# Nanobody variants against immunity protein Imm1

The target is immunity protein Imm1: MSYDLAVWEGDHPVDDKDARRTFRVLCDRYVNTEVEHPPTERIAAYVAALLERWCDLTEDVDETSPWSTGPLIGEASGPFVYFPMQWSRAEEASAYAATLADSMGLVCFDPQQNRLRP

The starting nanobody, numbered sequentially along its chain: QWQLVESGGGLVQAGGSLRLSCTASGFSISDFTSAWYRQTAGNEREWVAFILRSGSTTYAKSVKGRFTISRDNAKNTVYLQMNSLKPEDTAVYYCATFGETSSGTLTLHWGQGTPVTVSS

Backbone model:
């Protein structure tokens, strides 16, 4: 079982309901598709910043990474990244990921809690 | 004054190789994540590769196995070795650095770009 976050470039949703609607649209456009979209410059920078805090799963010899997929950049598509964390580590990792997204002007949505973060 | 200057671009035949350089001044490249991006006319910049402060590297699917990002801290320079070049690699290549300032703000700095043309 994984804890997931969605992070994207775009106008800040007006509320959690609007965010959930946008999340569904972005999943359909960027995840549920056969068309490849290279990550945007800001989404790639966001992923790199996450990996500066905890190494990618593909290089996690000491089992210290909270990410449950690797390479993490593979979860990014265009202006959207939707990525899983190990449930046992998700409290700290999701809080860091959400704060980082905010500092970079990105939208962060939590589909488990069905709300915007932070 | 903080600067990134790319060099090494040019015209090359398909199957050939080029080595791009990105030299930083005014700051130490080893304190930041470094990356290469590229841009074709009428399109958004696309990510190519990054190298973390630890030396860990990651590549876009389209270039993995052909391109290598590396860093020489003594020369304050990041490189992109491009082998087995294809016409679709034609673009303006940009180096970038990003990282947290002492105030905690994440910053992104760009070079001015170096054009690469791969002819068939």
């Amino acid at each position: 079982m994984s804890y997931d976050l969605a992070v994207w470039e775009g106008d800040h949703p007006v509320d959690d309901k609007d965010a959930r609607r946008t999340f569904r649209v972005l999943c359909d456009r960027y995840v549920n598709t056969e068309v490849e979209h290279p990550p945007t410059e800001r989404i790639a920078a966001y992923v790199a910043a996450l990996l500066e805090r905890w190494c990618d799963l593909t290089e996690d010899v000491d089992e210290t990474s909270p990410w449950s997929t690797g390479p993490l950049i593979g979860e990014a598509s265009g202006p959207f990244v939707y990525f899983p964390m190990q449930w046992s580590r998700a409290e700290e990792a999701s809080a860091y990921a959400a704060t980082l997204a905010d500092s970079m002007g990105l939208v962060c949505f939590d589909p488990q809690q069905n709300r915007l973060r932070p | 004054q903080w600067q990134l200057v790319e060099s090494g671009g040019g015209l090359v035949q398909a199957g050939g190789s080029l080595r791009l350089s990105c030299t930083a001044s005014g700051f130490s490249i080893s304190d930041f994540t470094s990356a290469w991006y590229r841009q074709t006319a009428g399109n958004e910049r696309e990510w190519v590769a990054f190298i973390l402060r630890s030396g860990s590297t990651t590549y876009a699917k389209s270039v993995k196995g052909r391109f290598t990002i590396s860093r020489d801290n003594a020369k304050n320079t990041v490189y992109l070795q491009m082998n087995s070049l294809k016409p679709e690699d034609t673009a303006v290549y940009y180096c970038a650095t990003f990282g947290e300032t002492s105030s905690g703000t994440l910053t992104l700095h760009w070079g001015q770009g170096t054009p690469v043309t791969v002819s068939s």

Every structure here is computed, and variants are ranked by prediction rather than by measured affinity.

## 1. Leu52His + Phe98Met

Leu52His in CDR2, combined with Phe98Met in CDR3, is strongly disfavored by the calculation relative to the start. Binder Leu52 normally lies against target Ala48, Leu51 and Glu52, while Phe98 covers target Ala45 and Ala48. Both mutations alter hydrophobic cover over this helix, but the variant cannot be placed reliably, and either could be responsible. The start remains the running best.

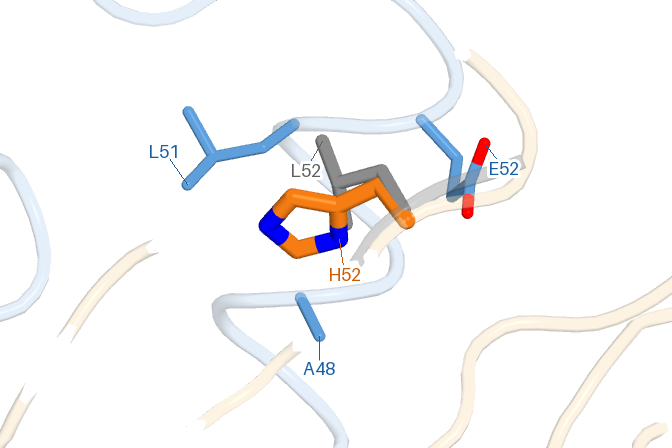
Leu52His laid onto the earlier pose, with the old side chain gray, the new one orange, and target Ala48, Leu51 and Glu52 blue. The close-ups each come from a single predicted structure, whose polar contacts are dashed; the text goes by what most predictions agree on, which may be fewer bonds.

## 2. Thr33Ile

With Thr33Ile in CDR1, predicted affinity falls sharply. The threonine hydrogen-bonds to target Glu52, and isoleucine keeps its branched shape but has no hydroxyl. No dependable pose emerges, though a reasonable inference is that the carboxylate needs a small polar partner here.

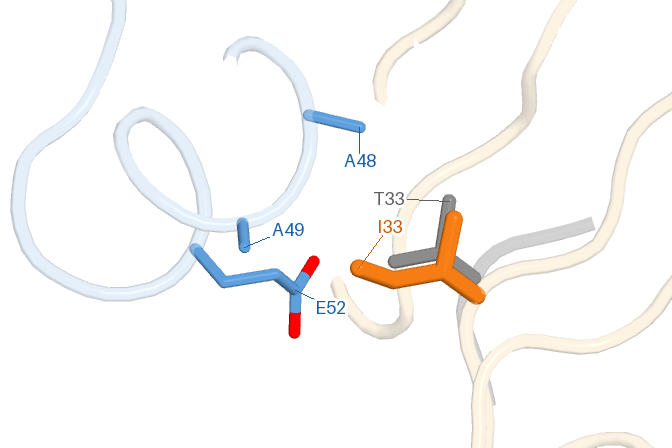
Thr33Ile beside target Ala48, Ala49 and Glu52.

## 3. Arg53His + Ser56Lys

The CDR2 pair Arg53His + Ser56Lys is computed to be highly unfavorable. Binder Arg53 holds target Glu52 through a salt bridge, a backbone hydrogen bond and packing, and Ser56 hydrogen-bonds to target Glu59. Both polar attachments may be disturbed, but the modelled complex is uncertain and the two effects cannot be separated.

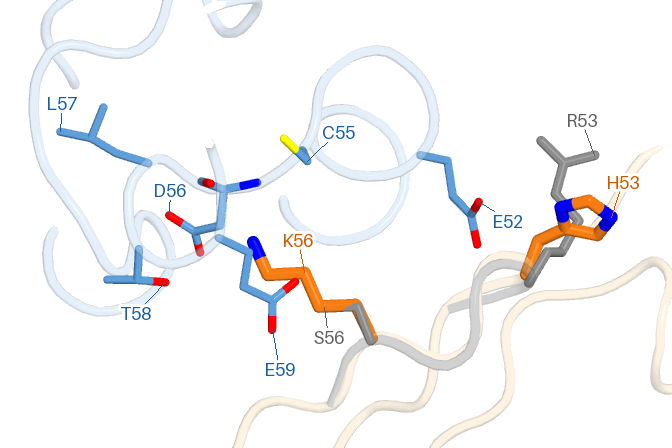
Arg53His + Ser56Lys superimposed on the earlier pose, with target Glu52, Cys55, Asp56, Leu57, Thr58 and Glu59.

## 4. Arg53Thr

Predicted affinity is lower with Arg53Thr alone. Threonine is short and neutral, so it cannot reproduce the arginine's salt bridge to target Glu52. That is a plausible cost, although the variant's placement is too uncertain to confirm it. The start is still the running best.

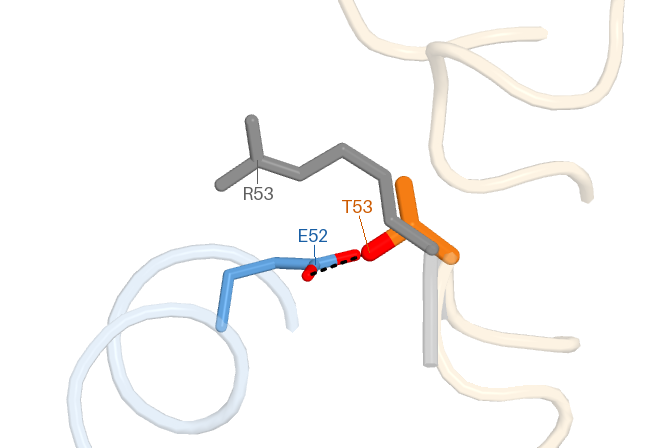
Arg53Thr next to target Glu52.

## 5. Arg53Thr + Leu106Phe

Arg53Thr + Leu106Phe is strongly favored by the calculation and becomes the running best. Binder Thr53 keeps the backbone hydrogen bond and packing with target Glu52, and a further hydrogen bond replaces the salt bridge. In CDR3, Phe106 rests on target Met104, as the leucine did.

Since this variant differs from the previous one only at position 106, the gain belongs to the phenylalanine. Its contact partner is unchanged, so the reason has to be inferred: a broad aromatic face may fit the methionine better. Both mutations are carried forward.

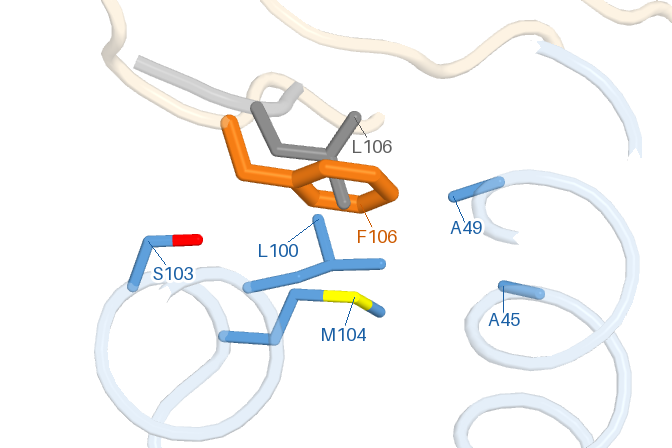
Leu106Phe among target Ala45, Ala49, Leu100, Ser103 and Met104.

## 6. Ser56Gly

Ser56Gly takes predicted affinity far below that of the running best. The serine's hydrogen bond to target Glu59 disappears, and glycine only grazes that residue. Having no side chain to meet the glutamate probably matters, and glycine may also make CDR2 more flexible.

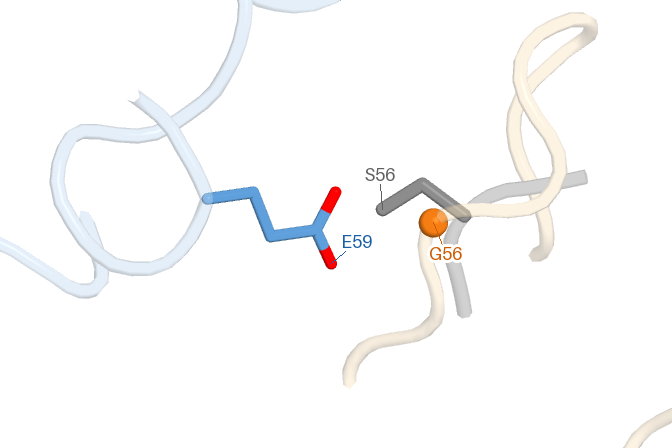
Ser56Gly opposite target Glu59.

## 7. Thr53Glu

The calculation heavily disfavors Thr53Glu. The threonine hydrogen-bonds to target Glu52, so the mutation would bring one carboxylate up against another. Charge repulsion is the natural reading, though there is no trustworthy pose in which to check it.

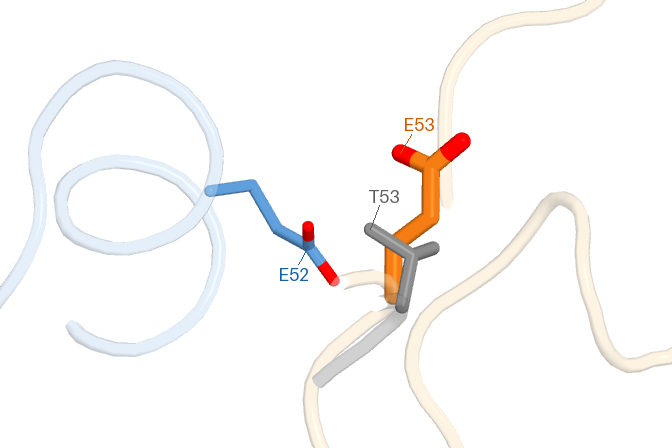
Thr53Glu placed on the earlier pose beside target Glu52.

## 8. Leu108Met

Predicted affinity rises with Leu108Met in CDR3, and the mutation joins the running best. The leucine has no consistent contact with the target, whereas methionine reaches target Ala45. Binder framework residue Arg45 also comes to lie against target Glu41. The longer, unbranched side chain seems able to cover a little nonpolar surface that leucine misses.

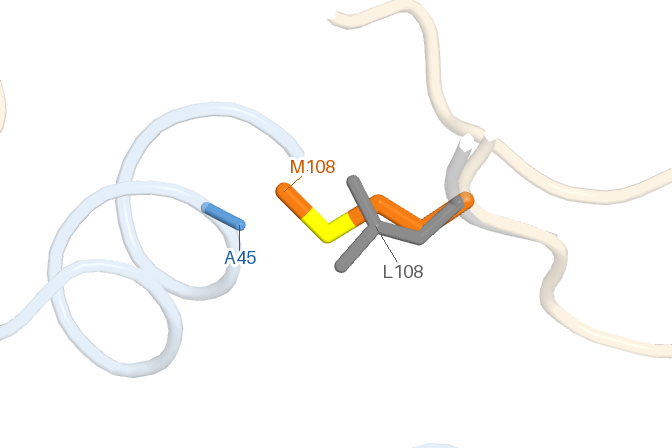
Leu108Met with target Ala45.

## 9. Leu52Lys

Leu52Lys is computed to be very unfavorable. A branched hydrocarbon seated on target Ala48, Leu51 and Glu52 gives way to a flexible, charged chain, and the prediction no longer settles on a binding mode. The nearby acidic residues apparently cannot make up for losing the leucine's fit.

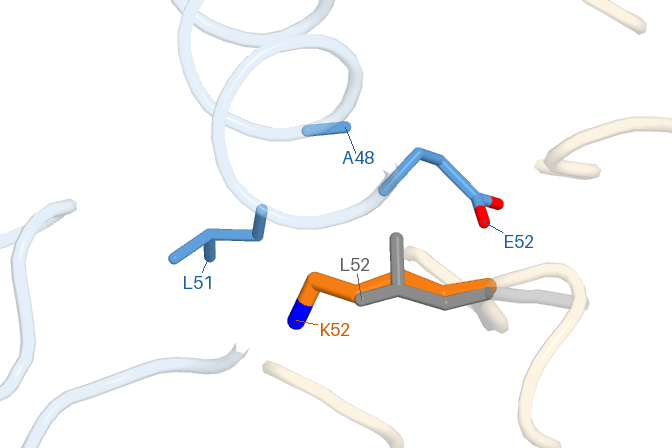
Leu52Lys overlaid on the earlier pose, with target Ala48, Leu51 and Glu52.

## 10. Leu52Tyr

With Leu52Tyr, predicted affinity is much lower. Tyrosine still meets target Ala48, Leu51 and Glu52, but its neighbors rearrange. Binder Phe50 leaves target Leu51 and picks up Ala44, and binder Thr58 loses target Ile73. This suggests that the larger ring fits only at the expense of the surrounding CDR2 packing.

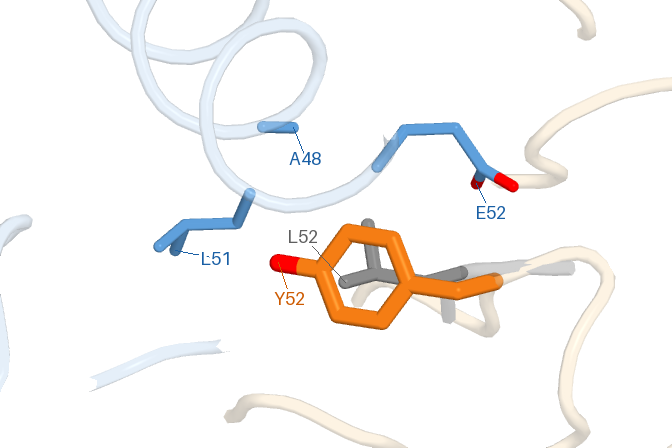
Leu52Tyr against target Ala48, Leu51 and Glu52.

## 11. Glu100Leu

Glu100Leu in CDR3 is favored by the calculation and is carried forward in the running best. The glutamate only brushes target Tyr96 and Leu100, while the new leucine makes a proper contact with target Leu100, which happens to share its number. The likely benefit is that a nonpolar patch now faces hydrocarbon instead of a charge that prefers water.

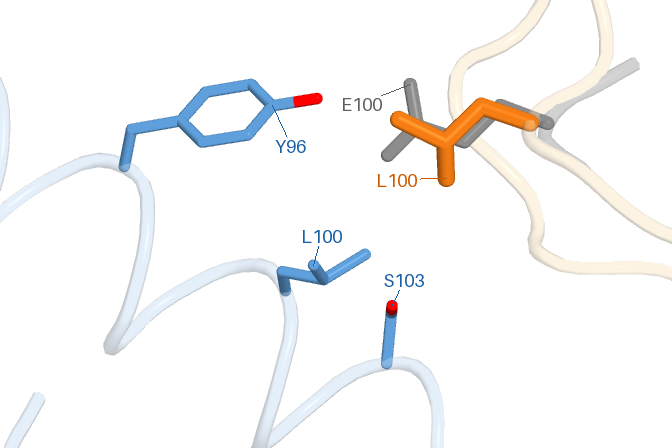
Binder mutation Glu100Leu near target Tyr96, Leu100 and Ser103.

## 12. Leu52Gly + Phe106Met

For Leu52Gly + Phe106Met, predicted affinity falls steeply. Glycine removes the side chain covering target Ala48, Leu51 and Glu52, and methionine replaces the ring that now lies on target Ser103 and Met104. Either loss could be costly. The variant has no reliable pose, and its result cannot be assigned to one mutation.

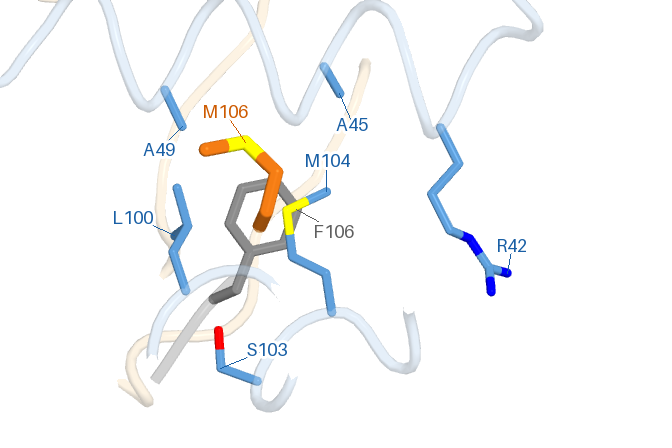
Phe106Met with target Arg42, Ala45, Ala49, Leu100, Ser103 and Met104.

## 13. Leu52Arg

Leu52Arg is disfavored by the calculation. Arginine stays against target Leu51 and Glu52 and forms a salt bridge to Glu59, but gives up Ala48. Packing is also lost between binder Phe50 and target Leu51, and between binder Lys61 and target Glu36. The new ion pair may be why the penalty is milder than for lysine, yet it does not appear to repay the lost packing.

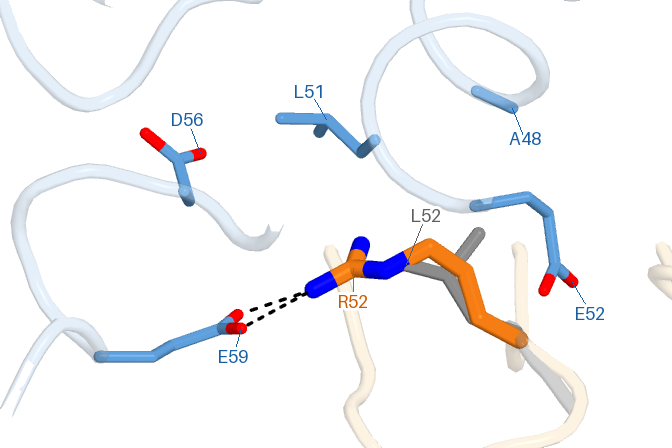
Leu52Arg among target Ala48, Leu51, Glu52, Asp56 and Glu59.

## 14. Ser56Asn

Ser56Asn leaves predicted affinity essentially unchanged, and the running best keeps its serine. Asparagine leans against target Glu59 without the serine's hydrogen bond. Taken with the glycine variant, this suggests that a small side chain in contact with the glutamate matters more than that particular bond.

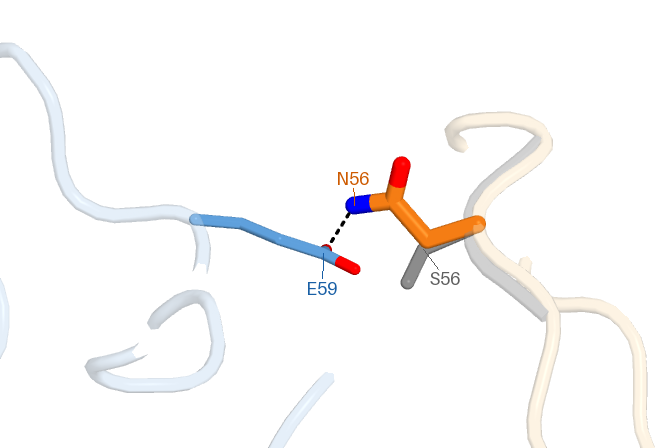
Ser56Asn beside target Glu59.

## 15. Thr33Arg

Predicted affinity is far lower with Thr33Arg. In principle, arginine could replace the threonine's hydrogen bond to target Glu52 with a salt bridge, but no convincing complex is predicted. There is probably too little room for it. Together with the isoleucine result, this points to a position that needs to be both compact and polar.

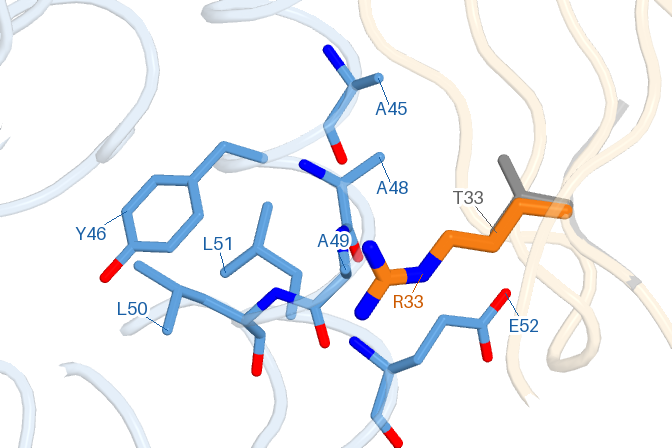
Thr33Arg set onto the earlier pose, with target Ala45, Tyr46, Ala48, Ala49, Leu50, Leu51 and Glu52.

## 16. Phe50Leu

Phe50Leu in CDR2 is computed to be unfavorable. Phenylalanine spans target Ala48 and Leu51, whereas leucine reaches only Ala48. Hydrophobic character alone seems insufficient when the side chain is too small to bridge that turn of helix.

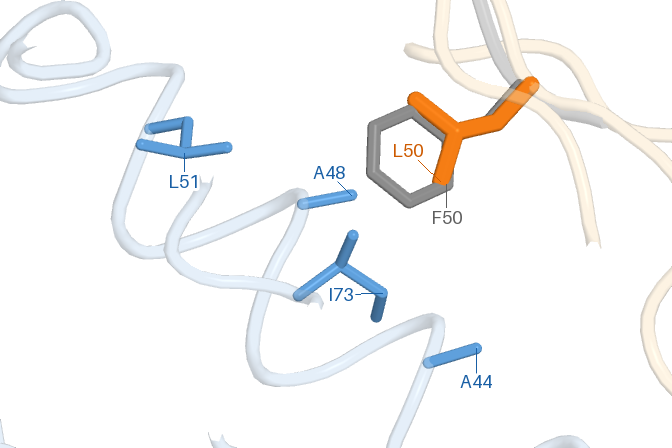
Phe50Leu with target Ala44, Ala48, Leu51 and Ile73.

## 17. Phe50Trp

Phe50Trp is computed to be about neutral, so phenylalanine stays. The indole keeps target Ala48 and Leu51 and extends to Ala44, Val47 and Ile73. Meanwhile, binder Trp47, Thr58 and Lys61 lose their packing against target Pro39, Ile73 and Glu36, respectively. The local gain and the surrounding losses appear to cancel.

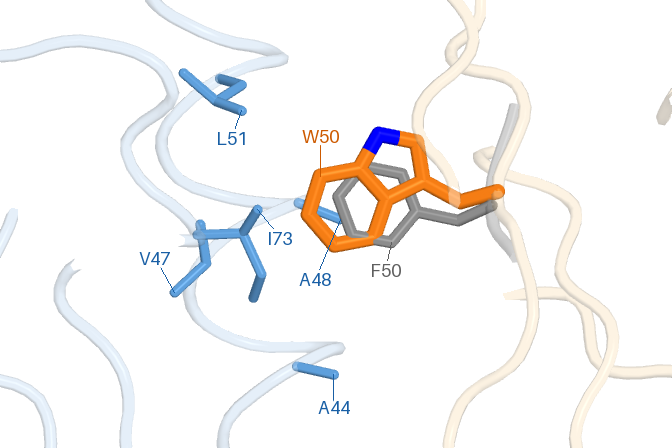
Phe50Trp with target Ala44, Val47, Ala48, Leu51 and Ile73.

## 18. Leu52Asn

With Leu52Asn, predicted affinity falls a long way. Asparagine resembles leucine in outline, but it loses target Ala48 and only skims Leu51 and Glu52. Binder Trp47 and Lys61 also lose packing against target Pro39 and Glu36, although binder Met108 regains a contact with target Ala45 that had lapsed in the running best. The implication is that position 52 needs leucine's nonpolar surface as well as its shape.

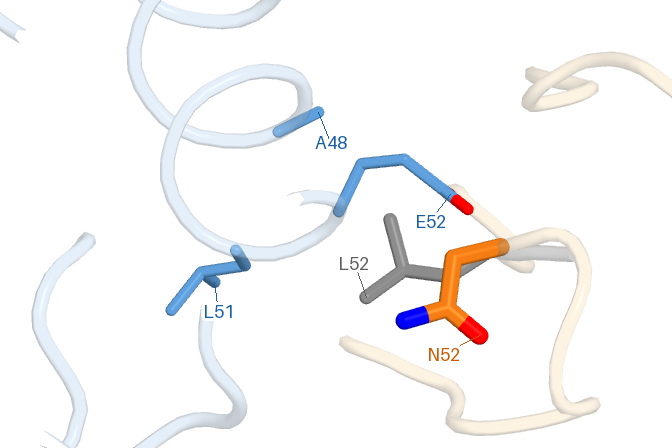
Leu52Asn facing target Ala48, Leu51 and Glu52.

## The highest-ranked design

The overall best is variant 11, which carries Arg53Thr + Glu100Leu + Leu106Phe + Leu108Met. Its predicted affinity is far higher than that of the start, and its interface is modelled with confidence.

Its sequence is: QWQLVESGGGLVQAGGSLRLSCTASGFSISDFTSAWYRQTAGNEREWVAFILTSGSTTYAKSVKGRFTISRDNAKNTVYLQMNSLKPEDTAVYYCATFGLTSSGTFTMHWGQGTPVTVSS

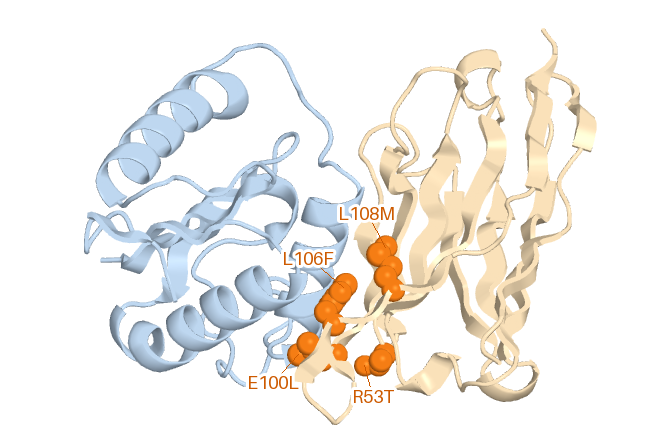
The whole final complex, with the target pale blue, the binder pale orange, and side chains that differ from the start as orange spheres.

## What Imm1 wants from a binder

The predictions favor closely fitted hydrophobic cover over the target helix bearing Ala44, Ala45, Ala48 and Leu51, supplied by binder Trp47, Phe50, Leu52 and Phe98. Leucine outranks every replacement tried at position 52. Position 50 prefers an aromatic ring, with phenylalanine and tryptophan about equal.

At target Glu52 and Glu59, the calculation favors polar partners: threonine at binder position 33, and serine or asparagine at 56. Threonine serves at 53 in the best design, although arginine ranks higher in the only direct comparison. Binder Tyr37 and Trp110 on target Glu41, Thr58 on target Ile73, and Lys61 on target Glu36 complete the modelled interface, but no variant tests them.

The predicted gains come from nonpolar side chains in CDR3: phenylalanine at 106 against target Ser103 and Met104, leucine at 100 against target Leu100, and methionine at 108. The last is the least well explained, because its contact with target Ala45 does not persist in the final model.

The predictions argue against charged, polar or bulky residues at binder position 52, isoleucine or arginine at 33, an acid at 53, and glycine at 56. They favor added contact where it leaves the neighboring packing intact.